# Replacements in a nanobody against an McjB C-terminal domain protein

This site asks a binder to cover a patch of aliphatic and aromatic side chains while accommodating the lysines, arginines and exposed backbone around it. The target is a microcin J25-processing protein McjB C-terminal domain-containing protein from Actinomycetes, and the binder is a 115-residue nanobody. All structures and outcomes here are computed, with no experimental confirmation.

Target sequence: MKARATALVKPAGNTFSGLPAAFSVLVAKVLGRQSPHRIRRVLTAVSRGARPATLAEAEAAHRAVLGSSVMMAGDGCLPRSIAVALLCRLRGRWPTWHVGAQIHPFRAHSWVVAEGVAVGETGDMSRWKSLITVGSQGDPR

Starting nanobody: QLQLVESGGGLVQAGGSMRLSCAASRNIAMSLYGWHRQAPGKQRELVAKIFDRDTYYADSVKGRFTISRDNTKNTVYLQMNSLKVEDTAVYYCAADDLYNNADYWGQGTQVTVSS

Predicted complex (target, then binder):
Amino acid sequence: MKARATALVKPAGNTFSGLPAAFSVLVAKVLGRQSPHRIRRVLTAVSRGARPATLAEAEAAHRAVLGSSVMMAGDGCLPRSIAVALLCRLRGRWPTWHVGAQIHPFRAHSWVVAEGVAVGETGDMSRWKSLITVGSQGDPR
Amino acid sequence: QLQLVESGGGLVQAGGSMRLSCAASRNIAMSLYGWHRQAPGKQRELVAKIFDRDTYYADSVKGRFTISRDNTKNTVYLQMNSLKVEDTAVYYCAADDLYNNADYWGQGTQVTVSS
């Protein structure tokens, strides 16, 4: 992480405005070391009751996570995507969380989707097959 | 850090079978594992990949090779059946860890298929 990894204090100078993001990143880093089954189970439980995140909400969470001093340059897509989902949850929302793979080249990745848009991702997302999905619990019916 | 150690290579006659193992030094449940091979004078090529239960095989090995994973042993396997002389190569285990987006490679194990 280039300039963002050194942004411990925003130009506005308030590290306490980043406390929910820092908390989400810390939890995400612990959870991200767990098995796929455990991660899926925990995120499903945590997402319960949350409304779907809008794109603007998910993008704001994504920026806050990337700007957090707890998010280190060596932290990959998995703790990042979990942190984004958790921060949205702290704000009463849930983006659809994914772990997936693409066919060619065969790669694995983790991301979130809000309003049909993969947040913070570039390129053609149609190549990605979601292998684990945790959406909001959706409409009751 | 993560270390990958391949084993199971050696000499085998064409038409034979061989099983390669890749033991990981830690459990990395959220990772893509793959087997690659490099024959003399050739570019390294992907042979098979596994993520959770999703698998992929190169056309040259479909129906003959099977990749599998034993999470209790932190080990990924490549079962190679109906071996051909063209399968002779150094086989490398690789892992793509989603936690840190780092990739890891083993040292390789030689597989030699004689006619």

At the outset, the binder's CDR3 lays L98 and Y99 along target G76 to P79, while its D96 pairs with target R107. Binder M30, L32 and F51 cover much of the hydrophobic surface. Numbering runs sequentially along each chain, without an antibody scheme. Each step is made on, and compared with, the parent sequence, meaning the best design so far.

1. Given N100R, predicted binding to the target rises. Both asparagine and arginine at this CDR3 position only graze target G74 and G76, so the contacts do not explain the gain. The replacement is carried forward.

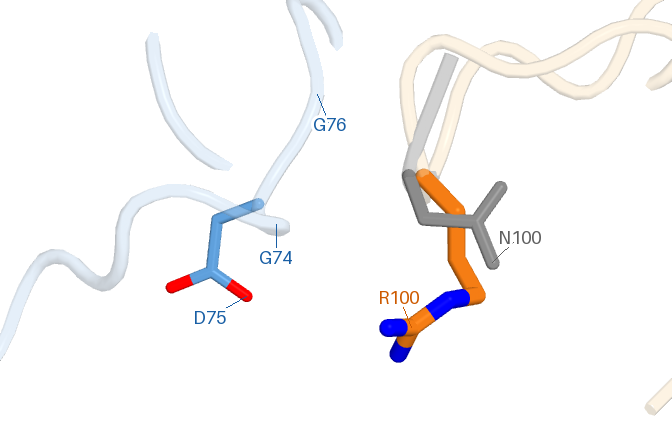
N100R near target G74, D75 and G76, with the old side chain gray, the new one orange and target residues blue. Dashes in these pictures mark polar contacts in a single prediction; the text follows the consensus of the predictions, so the two can differ.

2. The Y56R+L98D variant falls far short of the parent sequence in predicted binding. In the parent, binder Y56 rests on target I103, and binder L98 lies against target C77, A108 and H109. The variant cannot be placed reliably, so its contacts are unknown. Burying a carboxylate in place of leucine is a plausible cost, but the arginine may also contribute. Both are dropped.

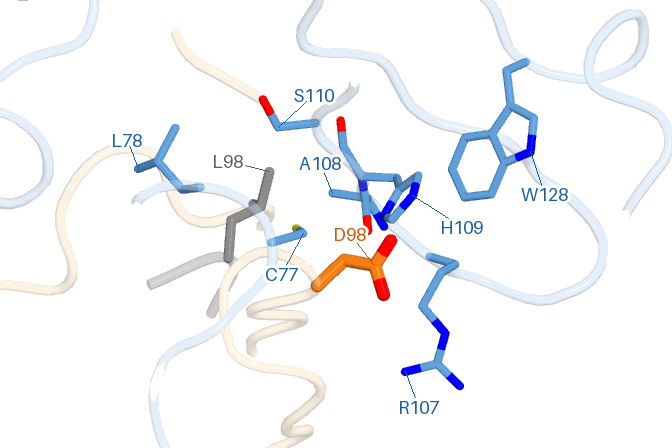
L98D, laid onto the parent's pose, among target C77, L78, A108 and H109.

3. With M30L+K49Y, the binder is expected to hold the target about as firmly. In CDR1, M30 reaches target P36, I39, L78 and I132, whereas leucine only brushes Q34. In CDR2, tyrosine trades the lysine's contact with target F106 and hydrogen bond to the Q102 backbone for packing on target A101 and I103. Losses and gains may cancel, and the parent sequence stands.

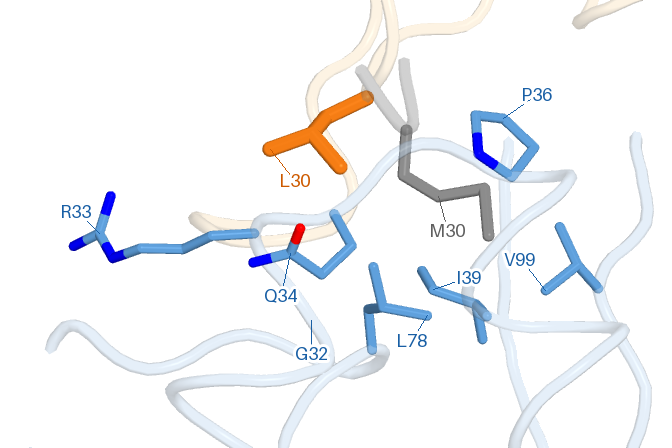
M30L beside target Q34, P36, I39 and L78.

4. A29R+N101D is predicted to strengthen binding. Binder A29 scarcely meets the target, while arginine lies against target Q34 and S35, albeit near the like charge of R38. In CDR3, aspartate keeps the asparagine's contact with target G76 and adds packing and hydrogen bonds to the backbone at target C77 and R4. An acid plausibly suits these basic surroundings, though neither replacement can be credited alone. Both are kept.

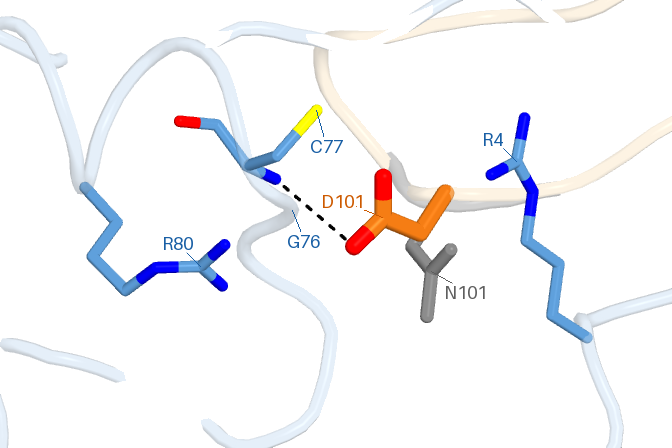
N101D with target R4, G76, C77 and R80.

5. Modelling suggests that Y33V+D103L enhances recognition of the target. Binder position 33 hardly touches target F106 with either side chain. Binder position 103 gives up a backbone hydrogen bond with target K2 and sets its new leucine against F106. Elsewhere, the salt bridge from binder D96 to target R107 returns, binder R29 leaves target Q34 and R38, and binder M30 leaves target V99. Better cover of the phenyl ring is a reasonable explanation, although the replacements are not separated. Both enter the parent sequence.

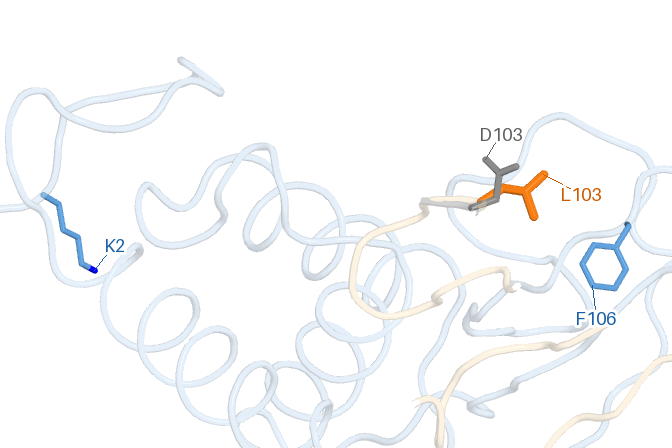
D103L with target K2 and F106.

6. Given L32W+Y99L, computed binding drops sharply. Binder Y99 spans target K29, G32, R33 and P79 and hydrogen-bonds to the K29 backbone; leucine retains only the G32 contact and a backbone bond to target G76. In CDR1, tryptophan exchanges target R107 for L131, while binder F51 loses L131 and binder D54 loses its salt bridge to target K129. Crowding by the indole and loss of the phenol could both matter. Neither is kept.

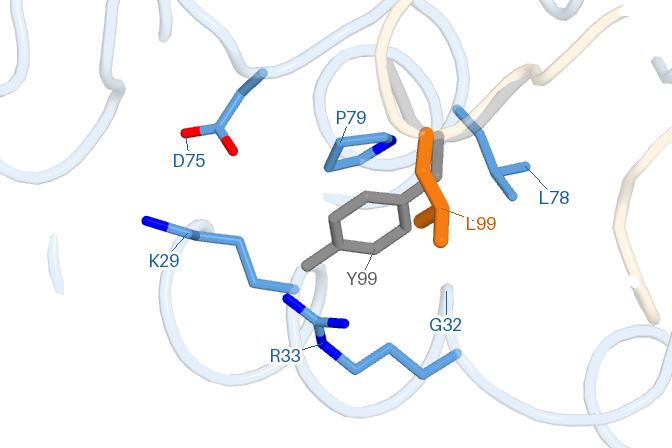
Y99L against target K29, G32, R33 and P79.

7. The V33T variant parallels the parent sequence in predicted binding. Valine and threonine are similar in shape, and both make only glancing contact with target F106, so the added hydroxyl probably has little to gain or disturb. Valine stays.

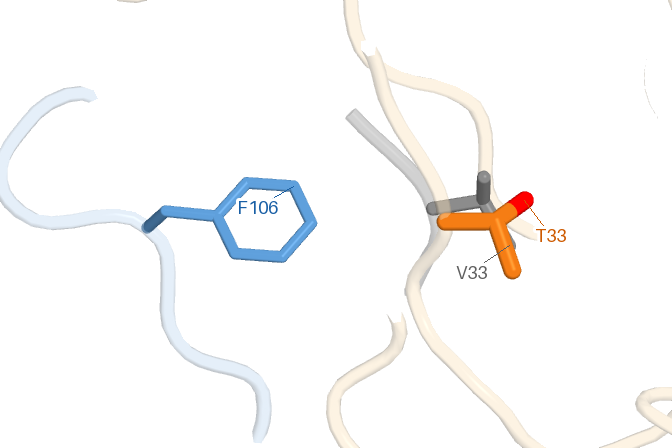
V33T near target F106.

8. With L32N+A94I, the modelled binder holds the target less firmly. Binder L32 touches target A101, F106, R107 and A108. Asparagine hydrogen-bonds to the R107 backbone but packs only against F106 and A108. Binder position 94 meets F106 as either alanine or isoleucine. The new bond may not repay the lost hydrophobic contact, though extra bulk at 94 could also hurt. The parent sequence is unchanged.

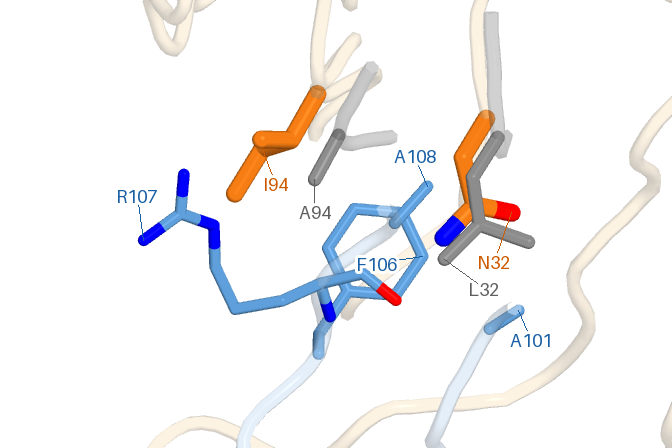
L32N+A94I around target A101, F106, R107 and A108.

9. D54T+Y99R is predicted to weaken binding. In CDR2, threonine still touches target L131 but cannot form the aspartate's salt bridge with K129. Arginine at binder position 99 loses the tyrosine's contacts with target K29 and P79 and brings a positive charge close to target R33. Both changes make the binder more positive opposite basic residues, which probably works against it. Both are discarded.

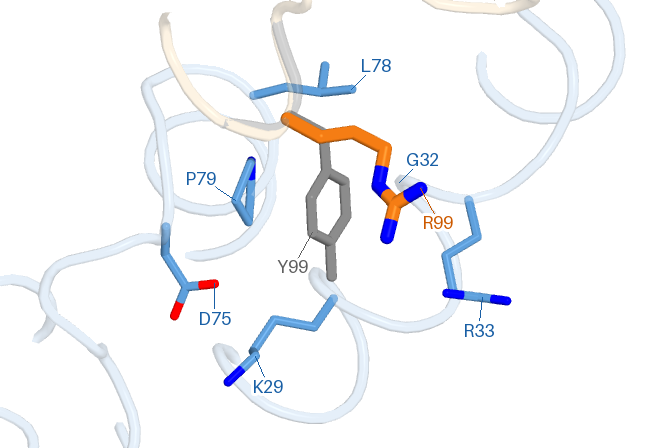
Y99R with target K29, G32, R33 and P79.

10. The calculations suggest that R100T+D101Y hinders recognition of the target. Threonine removes a like charge near target R33 but only skims G74 and G76. Tyrosine reaches target C77, R107 and H109, giving up the aspartate's G76 contact and its hydrogen bond to the C77 backbone. That bond may be worth more than the new packing, but the arginine favored in step 1 is also gone. Neither is retained.

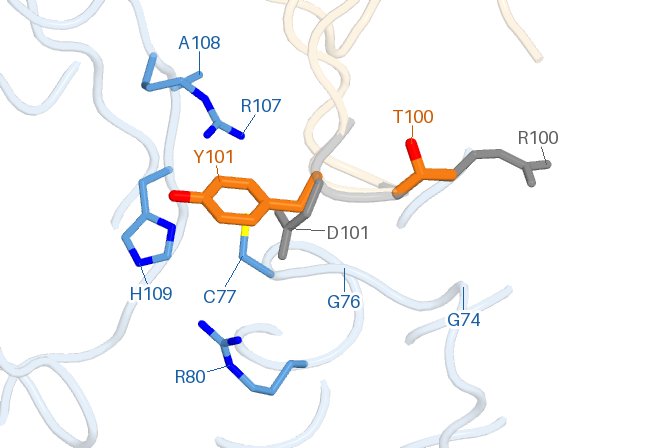
R100T+D101Y near target G74, G76, C77, R107 and H109.

11. Given F51I alone, predicted binding drops steeply. This CDR2 phenylalanine sits on target V99, L131 and I132, whereas isoleucine barely reaches the patch. Binder L32 also loses target A101, and the salt bridge from binder D54 to target K129 opens. The ring seems both to fill a hydrophobic space and to position its neighbors, which a shorter, branched side chain does poorly. F51 stays.

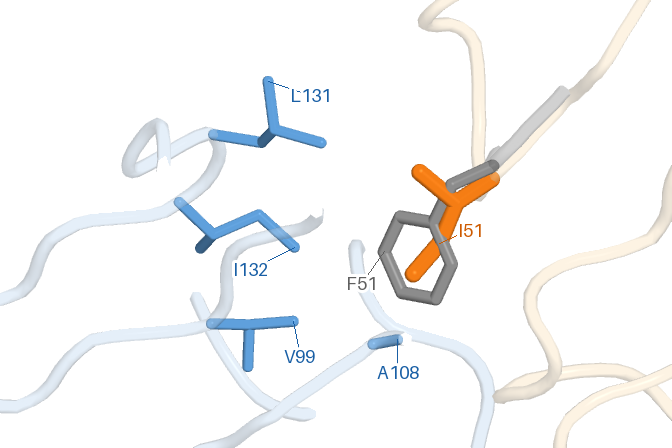
F51I over target V99, A108, L131 and I132.

12. The R29D+K49T variant roughly matches the parent sequence in computed binding. Aspartate loses the arginine's hydrogen bond to the backbone of target R33 and only grazes S35 and P36, while threonine preserves the lysine's contact with target F106. The salt bridge from binder D54 to target K129 disappears here too, suggesting that its loss alone does not account for steps 6, 9 or 11. The pair is not adopted.

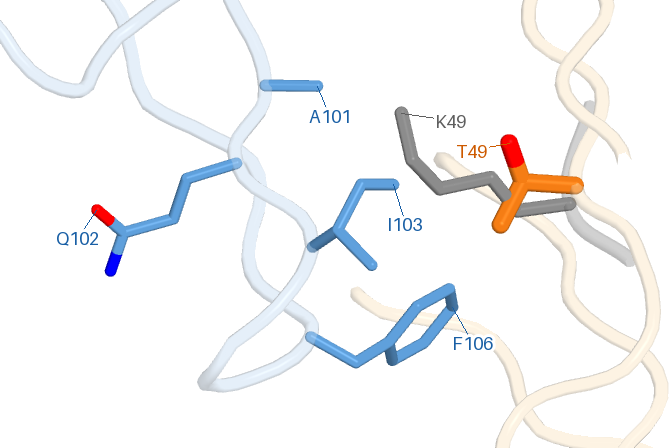
K49T beside target A101, Q102, I103 and F106.

13. With A94W+L98S, the binder is expected to hold the target far less firmly. Serine keeps the backbone hydrogen bonds to target C77 and L78 but none of the leucine's packing on those residues, A108 or H109. Tryptophan touches target F106 as alanine does, while binder L103 loses that ring and binder L32 loses target A101. An emptied pocket and crowding around F106 are both plausible causes. Both replacements are dropped.

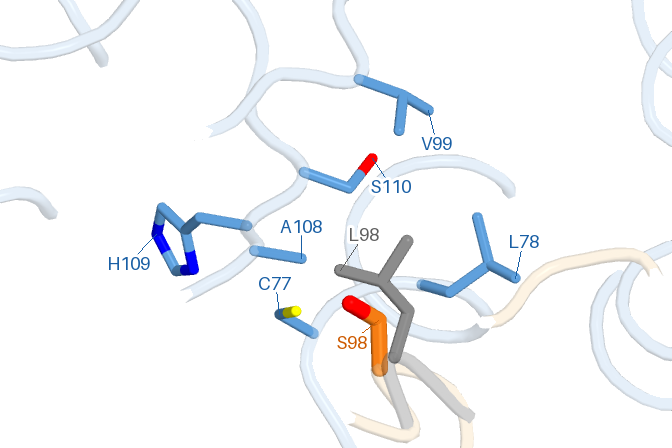
L98S among target C77, L78, A108 and H109.

14. L32A+L98F is predicted to weaken binding greatly. Alanine at binder position 32 reaches only target F106, abandoning A101, R107 and A108. Phenylalanine keeps the contacts of binder L98 and adds target V99 and S110, although binder F51 loses target I132 and binder A94 loses F106. The contacts point toward the shortened CDR1 side chain as the main cost, without proving it. The parent sequence stands.

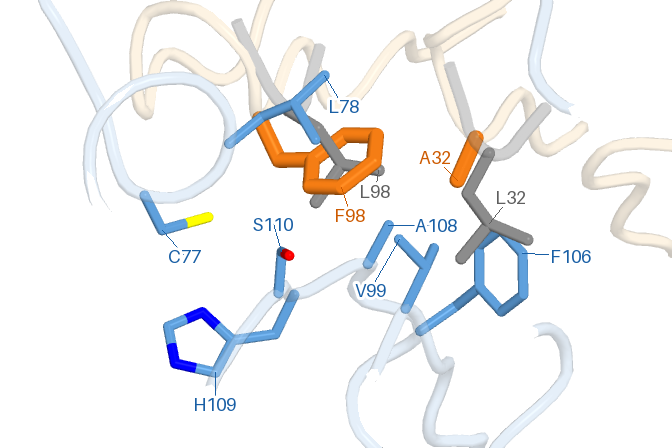
L32A+L98F with target C77, L78, V99, F106, A108 and H109.

15. Modelling suggests that Y56Q+L98F leaves recognition of the target essentially unchanged. Glutamine largely releases target I103, on which the tyrosine rests. Phenylalanine gives up target C77 but packs against target L78, V99, A108 and H109. Its tolerance here strengthens the case against L32A in step 14, and the apparent latitude at binder position 56 casts suspicion on L98D in step 2. Neither replacement is carried forward.

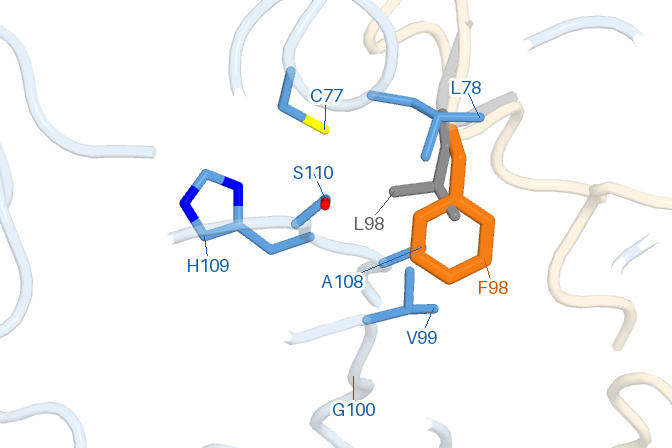
L98F among target C77, L78, V99, A108 and H109.

16. Given R29G+L98M, predicted binding stays level. Glycine forfeits the arginine's contacts with target R33 and S35. Methionine preserves the leucine's backbone bonds to target C77 and L78 and lies against target C77, V99, A108 and H109. This pocket appears to accept several sizeable hydrophobic shapes. The parent sequence is retained.

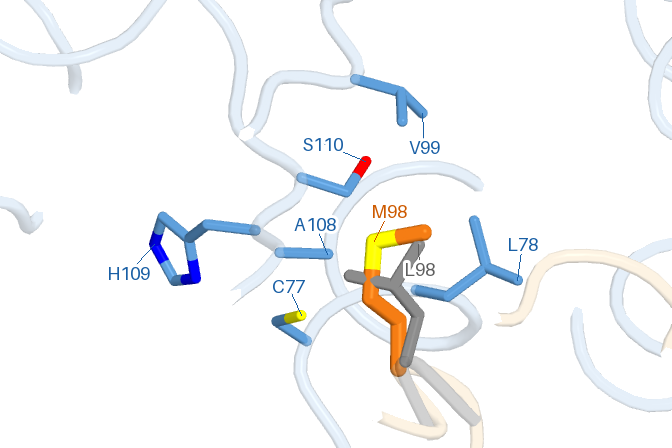
L98M with target C77, L78, V99, A108 and H109.

17. The M30L+L32D variant greatly underperforms the parent sequence in predicted binding. Leucine at binder position 30 keeps target P36 and L78 and exchanges target I39 for R33. Aspartate at binder position 32 keeps target F106 and A108 but loses target A101 and R107. Since M30L is tolerated in step 3, albeit in different company, the likelier cost is desolvating a charge against a hydrophobic surface. Neither is kept.

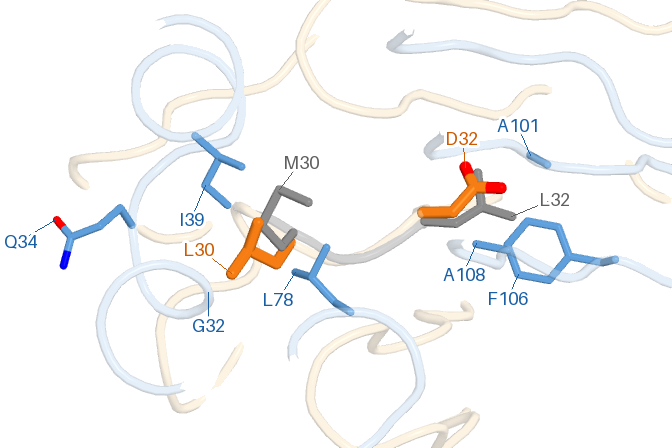
M30L+L32D near target I39, L78, A101, F106 and A108.

The best design is the one reached in step 5, A29R+Y33V+N100R+N101D+D103L. Its predicted binding is far better than that of the starting nanobody, and its interface is modelled with confidence.

Final sequence: QLQLVESGGGLVQAGGSMRLSCAASRNIRMSLVGWHRQAPGKQRELVAKIFDRDTYYADSVKGRFTISRDNTKNTVYLQMNSLKVEDTAVYYCAADDLYRDALYWGQGTQVTVSS

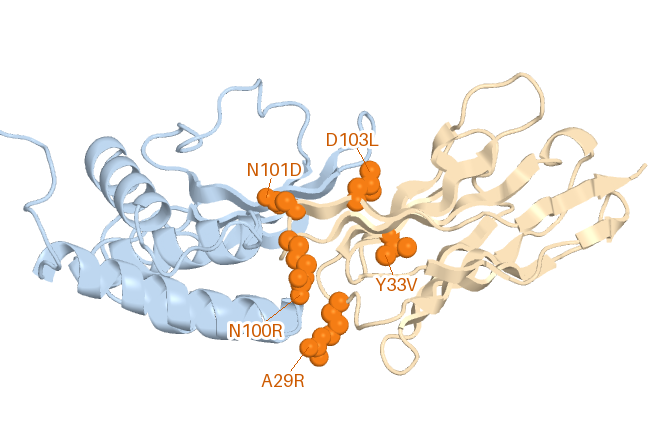
The whole final complex, with the target pale blue, the binder pale orange and side chains that differ from the start as orange spheres.

The predictions favor a hydrophobic center built from binder positions 32, 51 and 98. The clearest preference is for the ring of F51 over target V99, L131 and I132. The evidence at the other two comes from paired replacements: position 32 does best as leucine, while 98 accepts leucine, methionine or phenylalanine. Target F106 is best served by a surround that includes binder L32, a small A94 and L103.

At the polar edge, the favored designs use binder Y99 and D101 to hydrogen-bond to the backbone of target K29 and C77, respectively, and binder D96 to pair with target R107. Binder R100 is favored for no evident structural reason, and binder positions 29, 30, 33, 49 and 56 show some latitude. The predictions argue against shrinking F51, putting small or polar side chains at 32 or 98, introducing tryptophan at 32 or 94, and giving up the tyrosine at 99.